The target is a cyclophilin-like fold protein from Vibrio.

Target sequence: MRQAYRFNQWVRCVLVSGVWMFPCIVNAEVNSAGLEENMVKIRFIFDDCSVSGTLKSSASTDDFVRQLPLTLDLQDYANTEKIAYLPNKLTREGAPSGTQSKAGDISYYAPWGNLVIFYKDFGYASGLIKLGQIDDGIHCFISKETNSVTIEKVN

Starting binder sequence: MTFEERQLKLRYEFGDRLDENEDDEEKRAEILEEFSQEVLKLAEEYKDDPEKQKQIVRLFKLPEKNAQ

A model of the two together, with the target as the first chain:
């Protein structure tokens, strides 16, 4: 029995001439399994306050997580949200054209390239990609106009 | 229109225009120039309010281009 190997997983057909064996590679590993839905825990660390959040795994979220840890200056915008530009844009691969935003959402606004945390309901925006939500501690975002925050993945 | 509504309108309407012109560098530059002019108008409107002036100045900063 010819075993399927990682690099040469061919379906082998035996040729009439014995020395004319072609390696058959049956290495169509299921690439769809690489996109299992997983949750990623993160935290936002302020001077005297800590916030936990959960992200849904996606291509956009993976791009965000790869940039962590980040230290950002979150700025208040319109008494509705905290924003900061990311050092690198996130991919929009597989993301919907827009989404509805609600208080507690952790999102990315692609047209400007900023991370956004909503602490009030806002509504639908094209180019808005939800990454996850705040689990606890949302009040830490609201107490100041501008907060330096360190964002890190929770192991 | 409240200050909050002005900020949201400015960000998300210009965001839509930028998104509609993702591949047009020349048009995006024009849109960003218009954005800057609208921010300056807003700053003049609130020139006697130091706290709102600080918020408006932050709106004027454009995303820094990442070299890496």
């Amino acid at each position: 029995m010819r075993q399927a190997y990682r690099f040469n997983q061919w379906v082998r057909c035996v040729l009439v001439s014995g020395v004319w064996m072609f390696p058959c590679i049956v290495n169509a590993e299921v690439n769809s399994a690489g996109l299992e839905e997983n949750m990623v825990k993160i935290r936002f660390i302020f001077d005297d306050c800590s916030v936990s959040g959960t992200l849904k795994s996606s291509a956009s979220t993976d791009d965000f997580v790869r940039q962590l840890p980040l230290t950002l200056d979150l700025q208040d915008y319109a008494n509705t949200e905290k924003i900061a530009y990311l050092p690198n844009k996130l991919t929009r691969e597989g993301a919907p054209s827009g989404t509805q935003s609600k208080a507690g959402d952790i999102s990315y606004y692609a047209p400007w390239g900023n991370l956004v945390i909503f602490y009030k309901d806002f509504g639908y925006a094209s180019g808005l990609i939800k990454l996850g939500q705040i689990d606890d501690g949302i009040h830490c975002f609201i107490s100041k106009e501008t907060n330096s925050v360190t964002i890190e993945k929770v192991n | 229109m409240t200050f909050e509504e002005r900020q949201l309108k400015l960000r998300y309407e210009f965001g839509d225009r930028l998104d509609e012109n993702e591949d047009d560098e020349e048009k995006r530059a024009e849109i960003l120039e218009e954005f800057s002019q609208e921010v300056l108008k807003l700053a003049e409107e609130y020139k006697d309010d130091p706290e709102k002036q600080k918020q408006i100045v932050r709106l004027f900063k454009l995303p820094e281009k990442n070299a890496q």

All structures and binding changes here are computed predictions, not measurements.

## Trial 1

What does Y12P+D19S+L32N do to the starting binder? It is predicted to weaken binding, so the starting design remains the incumbent. In the binder's first helix, Y12 hydrogen-bonds to target E81 and rests against Y109, F122 and A125; proline keeps none of this and may distort the helix. S19 trades a salt bridge with target R92 for hydrogen bonds to R92 and S126. In the second helix, N32 loses leucine's contact with target W112. The pose also shifts.

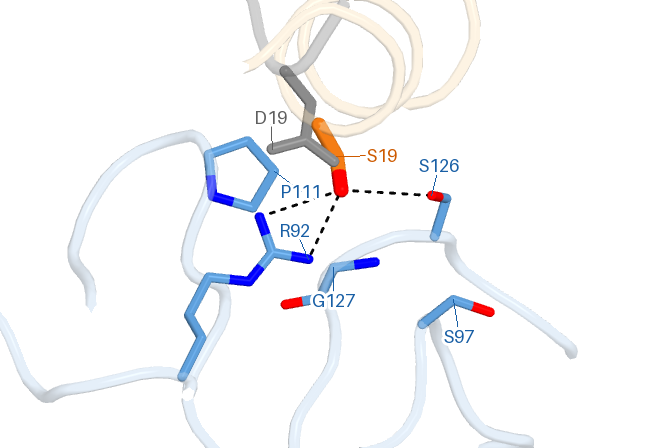
D19S near target R92, P111 and S126, with the old side chain gray, the new one orange and target residues blue. Only one of the repeated predictions is pictured each time, with dashes for its possible hydrogen bonds; the text goes by what most predictions agree on, which may be fewer bonds.

## Trial 2

How does D19K+R58F fare? It is expected to hurt badly, and no reliable bound structure emerges. Lysine puts a positive charge where binder D19 pairs with positive target R92, which suggests repulsion. In the third helix, phenylalanine cannot reproduce R58's side-chain hydrogen bonding near target T146. Either change could be responsible.

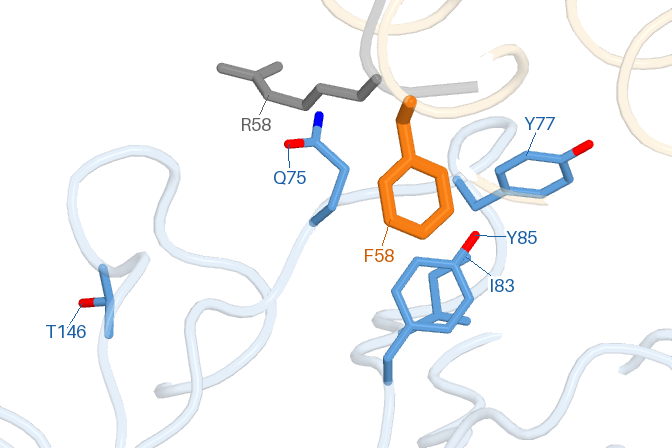
R58F with target Q75, Y77, I83, Y85 and T146.

## Trial 3

What follows from E4V+Q7L+D16N? Predicted binding is essentially unchanged, and the incumbent stays. Binder V4 still touches target A78 but gives up the hydrogen bond to N79. L7 moves from target A78 to Y77, adding a backbone hydrogen bond, while position 16 only grazes the target either way. Gains and losses may cancel.

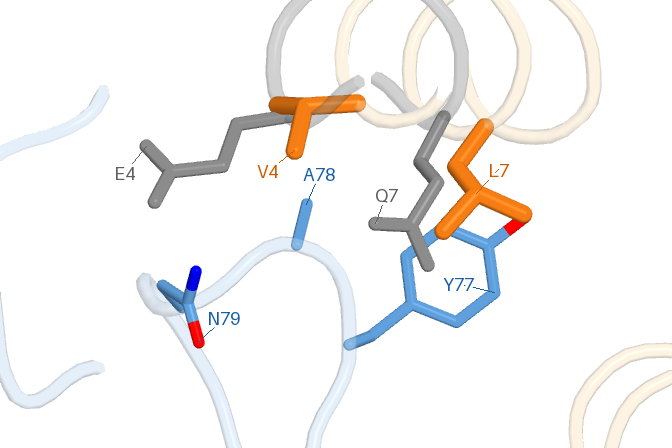
Q7L and E4V beside target Y77, A78 and N79.

## Trial 4

Does Y12W+P63M help or hurt? It is predicted to weaken binding sharply. Binder W12 keeps tyrosine's contacts with target Y109, F122 and A125 but loses the hydrogen bond to E81, so a larger ring may be no substitute for the hydroxyl. In the third helix, P63 lies against target Y85 and W112, whereas methionine only brushes W112.

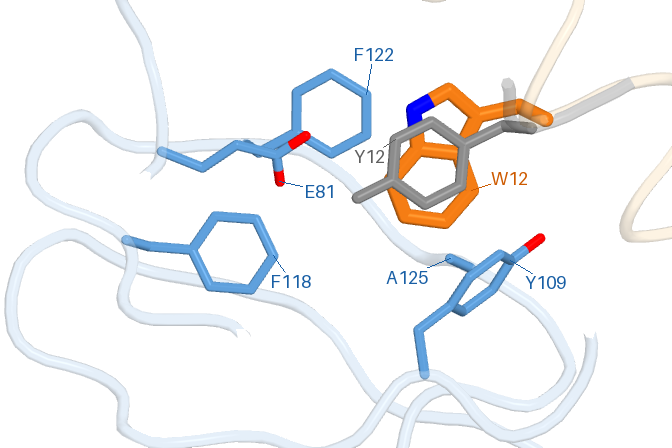
Y12W among target E81, Y109, F118, F122 and A125.

## Trial 5

What is the effect of L8F+R28F? The pair is expected to hurt greatly, leaving the binder's placement uncertain. Binder L8 sits against target A78 and F122, where a rigid ring might fit poorly. R28F removes a positive charge near target K89, which should be welcome, so the contacts do not establish the cause.

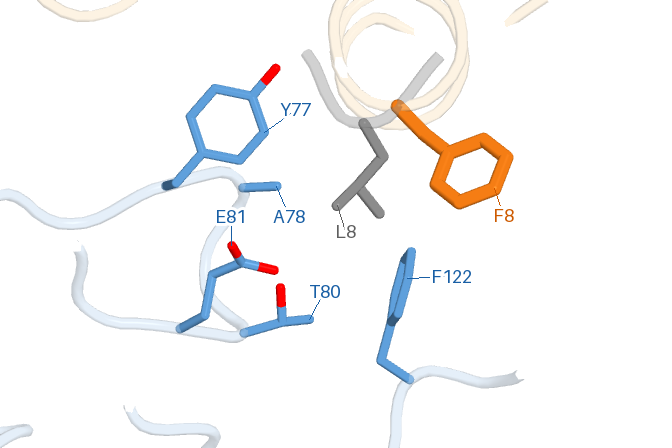
L8F with target Y77, A78, T80, E81 and F122.

## Trial 6

Where does Q7M+Y12F leave the design? Binding is predicted to weaken. Binder M7 makes the same contacts with target Y77 that leucine makes in the neutral trial 3. F12 retains the ring contacts but has no hydroxyl to offer target E81. That missing hydrogen bond is the likelier cause, though it is not tested alone.

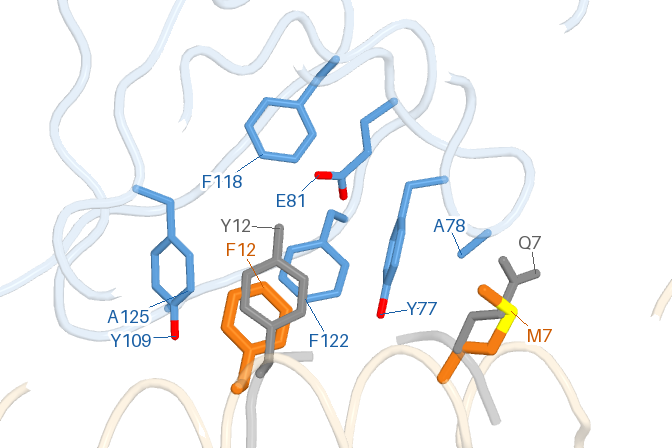
Y12F and Q7M near target Y77, A78, E81, Y109 and F122.

## Trial 7

What happens with L8W+F14V+L59W? The combination is expected to hurt. Binder W8 keeps target A78 and F122 and reaches G123, V14 settles against target W112, and W59 touches target Y77 as leucine does. However, binder Y12 loses F122, perhaps crowded out by the bulky W8.

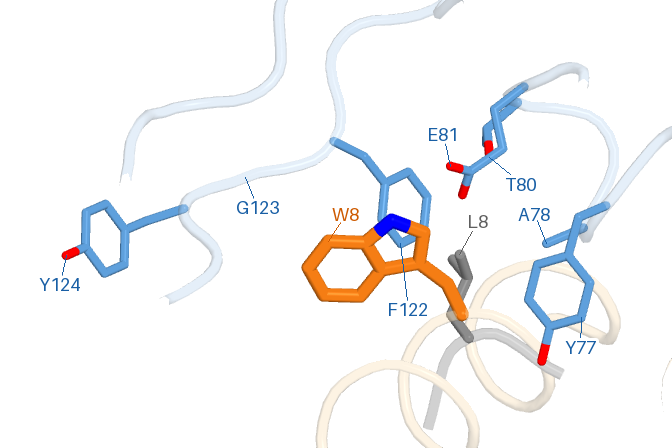
L8W near target A78, T80, F122 and G123.

## Trial 8

How does the binder respond to R11V+F35L? A large weakening of binding is predicted, with no dependable docked arrangement. Binder R11 lies against target Y77 and W112 and hydrogen-bonds to N114 and, through a backbone interaction, W112. Valine probably lacks the reach and polarity for this role. F35L also removes a second-helix ring that touches target W112.

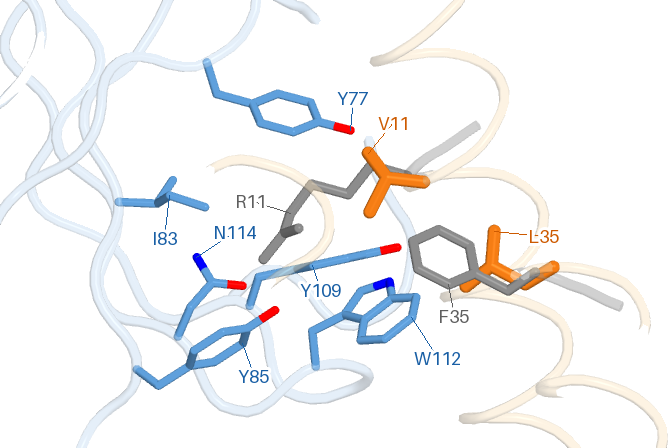
R11V and F35L laid onto the earlier design's pose, near target Y77, Y109, W112 and N114.

## Trial 9

What about E4Y+R11D+E22Y? This is expected to hurt severely, and the model cannot settle on a complex. Aspartate shortens binder position 11 and reverses its charge, plausibly a poor match for target Y77 and W112. Y4 replaces a hydrogen-bond partner of target N79, while the binder's loop residue E22 has no lasting contact to lose.

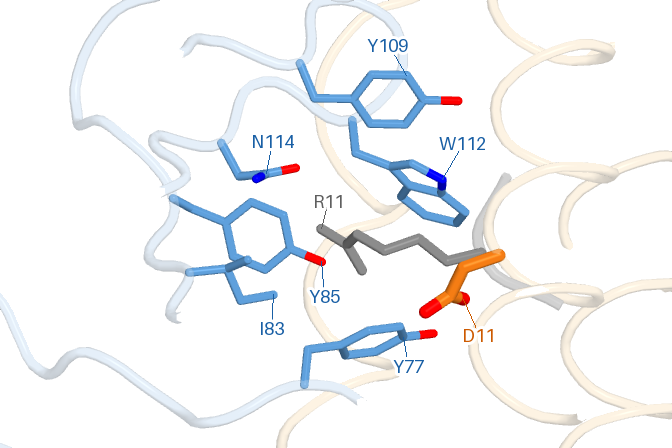
R11D laid onto the earlier design's pose, near target Y77, Y109, W112 and N114.

## Trial 10

Which way does Q7S+F14V move binding? It is predicted to weaken it. Binder S7 loses glutamine's contact with target A78, probably for lack of reach, and binder E4 loses its hydrogen bond to target N79. V14 again meets target W112, but the design is no better for this set of changes.

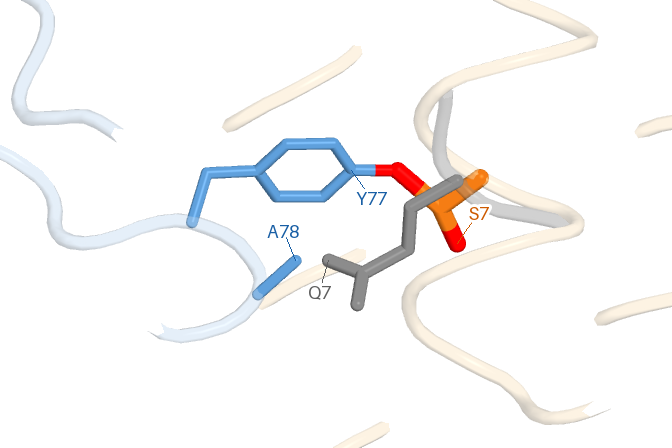
Q7S beside target Y77 and A78.

## Trial 11

What comes of E4G+L18M+Q55I? These changes are expected to hurt. Binder G4 loses the hydrogen bond to target N79 and hardly reaches A78, which binder Q7 also releases. M18 keeps leucine's contact with target W112, and position 55 stays marginal. Glycine, which tends to destabilize helices, is a reasonable suspect.

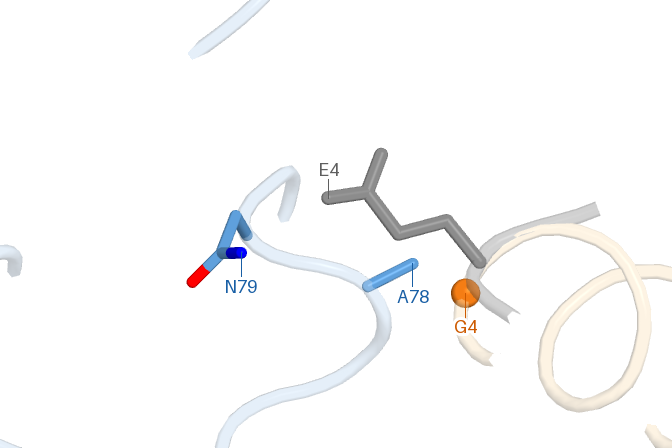
E4G beside target A78 and N79.

## Trial 12

How does L8A+R11I+Q55R compare with the incumbent? Predicted binding is much weaker, and no trustworthy pose is found. Alanine shrinks the binder side chain facing target A78 and F122, while R55 alters a peripheral position near target E145. Isoleucine, like valine and aspartate, lacks arginine's length and positive charge, strengthening the inference that position 11 needs them.

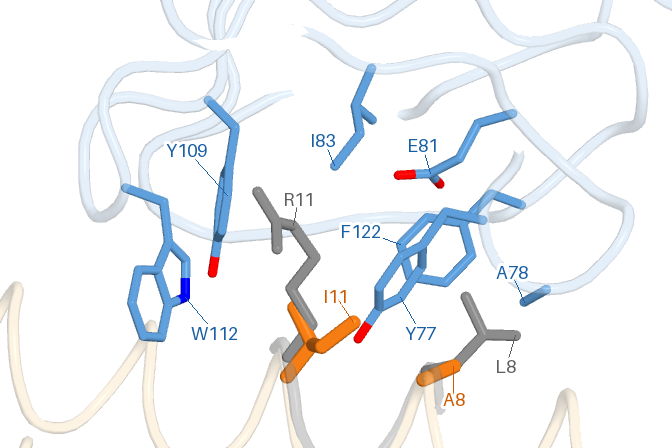
R11I and L8A laid onto the earlier design's pose, near target Y77, A78, W112 and F122.

## Trial 13

What does E4T+Y12W bring? It is expected to hurt considerably, with the bound arrangement unresolved. Threonine shortens the binder side chain that reaches target N79. Tryptophan at position 12 now appears in a second heavy loss with a different partner change, suggesting that the site by target E81 prefers tyrosine.

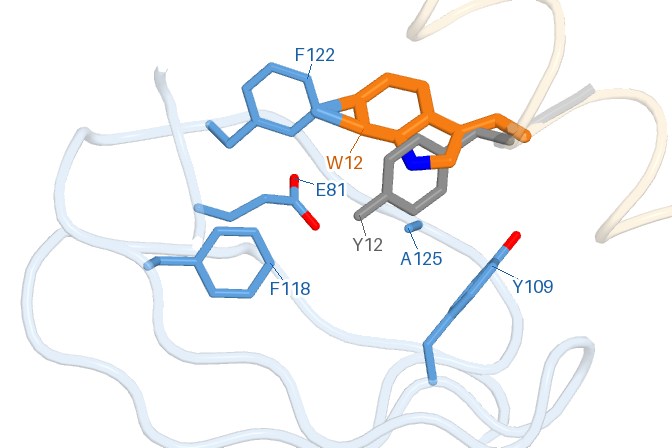
Y12W with target E81, Y109, F118, F122 and A125.

## Trial 14

What is the outcome of R58Q+P63M? It is predicted to strengthen binding greatly, and both changes carry forward in a new incumbent. Binder Q58 exchanges arginine's hydrogen bond to target T146 for contact with Y77, while M63 gives up proline's contacts with target Y85 and W112.

The binder shifts: its L62 meets target Y77, F14 meets W112, and D16 hydrogen-bonds to S126. Binder R11 leaves target Y77 and now forms a salt bridge with E81. The new seating may explain the gain, but neither change earns sole credit; P63M also appears in the unfavorable trial 4.

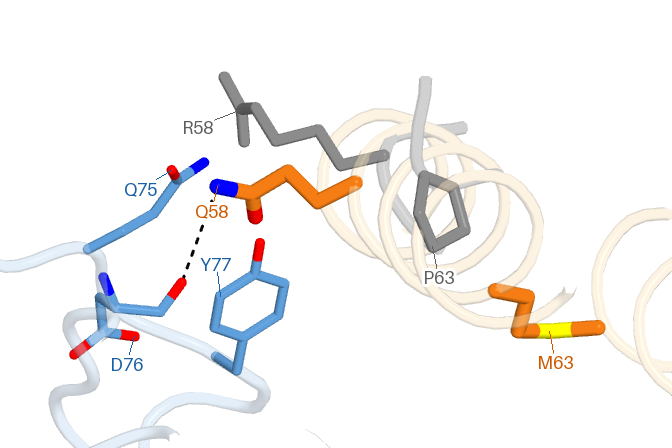
R58Q and P63M, with the old binder laid onto the new pose near target Q75, D76 and Y77.

## Trial 15

How does Q7D+R11K+D49S affect this incumbent? It is expected to help, and all three changes are kept. Binder D7 moves from target A78 to Y77, touching it and hydrogen-bonding to it. K11 preserves the target E81 salt bridge and W112 contact while adding Y77, which binder L8 and L59 also meet. Loop position 49 has no stable contact either way. Closer gathering around target Y77 plausibly accounts for the gain.

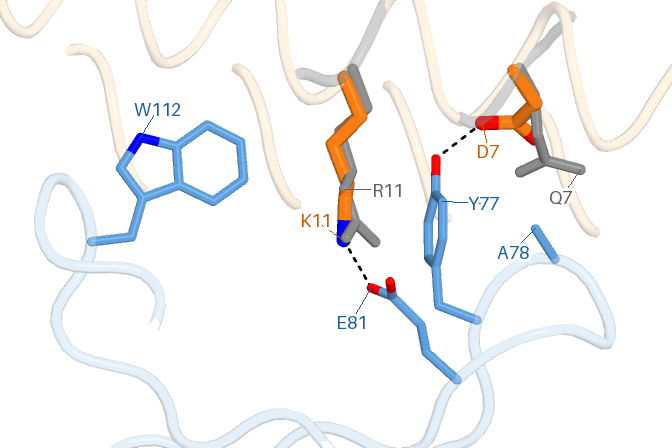
R11K and Q7D with target Y77, A78, E81 and W112.

## Trial 16

What happens when E4D+K11R is applied? Binding is predicted to weaken markedly. Binder D4 touches target A78 just as glutamate does. R11 keeps target Y77 and makes a backbone hydrogen bond with W112, but the E81 salt bridge disappears, as does binder D7's hydrogen bond to Y77. Arginine can pair with E81, as in trial 14, but may fit less well alongside D7.

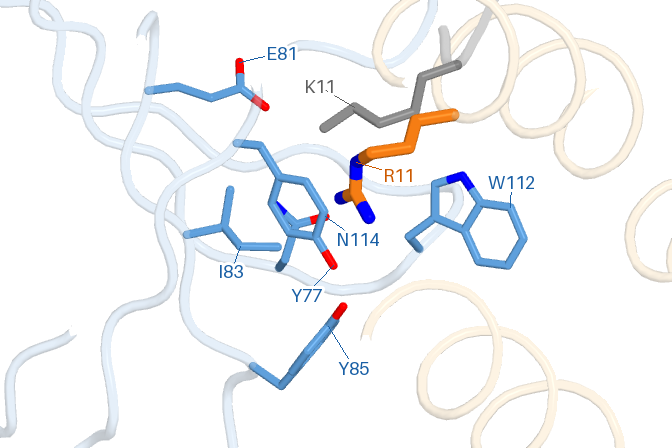
K11R among target Y77, E81, I83, Y85, W112 and N114.

## Trial 17

What does E4D+E5Q+K9Q do? It is expected to make little difference, so the incumbent stands. Binder D4 gains a hydrogen bond to target N79, while Q9 loosens lysine's contact with target F122 and Q5 only skims that ring. Since E4D is tolerated here, K11R is the likelier cause of the previous loss.

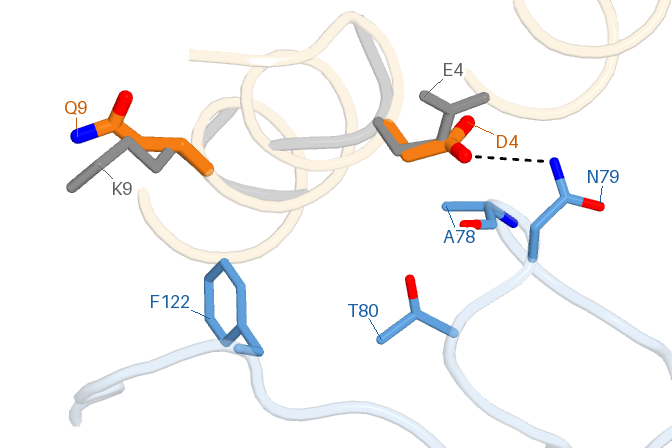
E4D and K9Q near target A78, N79, T80 and F122.

## What the target wants

The best design comes from trial 15 and carries Q7D+R11K+D49S+R58Q+P63M. It is predicted to bind far more strongly than the start, with a confidently modelled interface.

Final binder sequence: MTFEERDLKLKYEFGDRLDENEDDEEKRAEILEEFSQEVLKLAEEYKDSPEKQKQIVQLFKLMEKNAQ

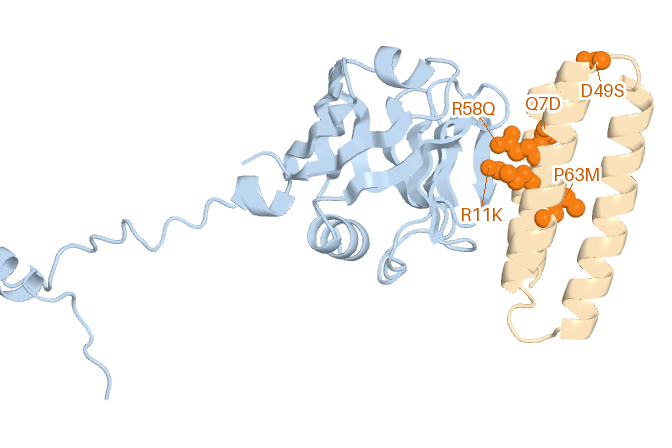
The final complex, with the target pale blue, the binder pale orange and side chains that differ from the start as orange spheres.

The predictions favor a first helix anchored by tyrosine at binder position 12, its ring against target Y109, F122, A125 and L128 and its hydroxyl available to E81. Position 11 appears to need a long, positive side chain; in the final setting, lysine pairs with target E81 while touching Y77 and W112. Leucine suits position 8, against target Y77, A78, T80 and F122.

They also favor surrounding target Y77 with polar D7 and Q58 and nonpolar L59 and L62 from the binder. Further along, binder F14 covers target W112, D16 hydrogen-bonds to S126, and acidic D19 pairs with R92. Position 4 seems more tolerant, accepting valine or aspartate in neutral combinations.

Because every trial combines changes, the cautions are inferences. The predictions disfavor replacing binder Y12, placing short or branched residues at 11, restoring arginine there alongside D7, using aromatics or alanine at 8, and putting a positive charge at 19 opposite target R92.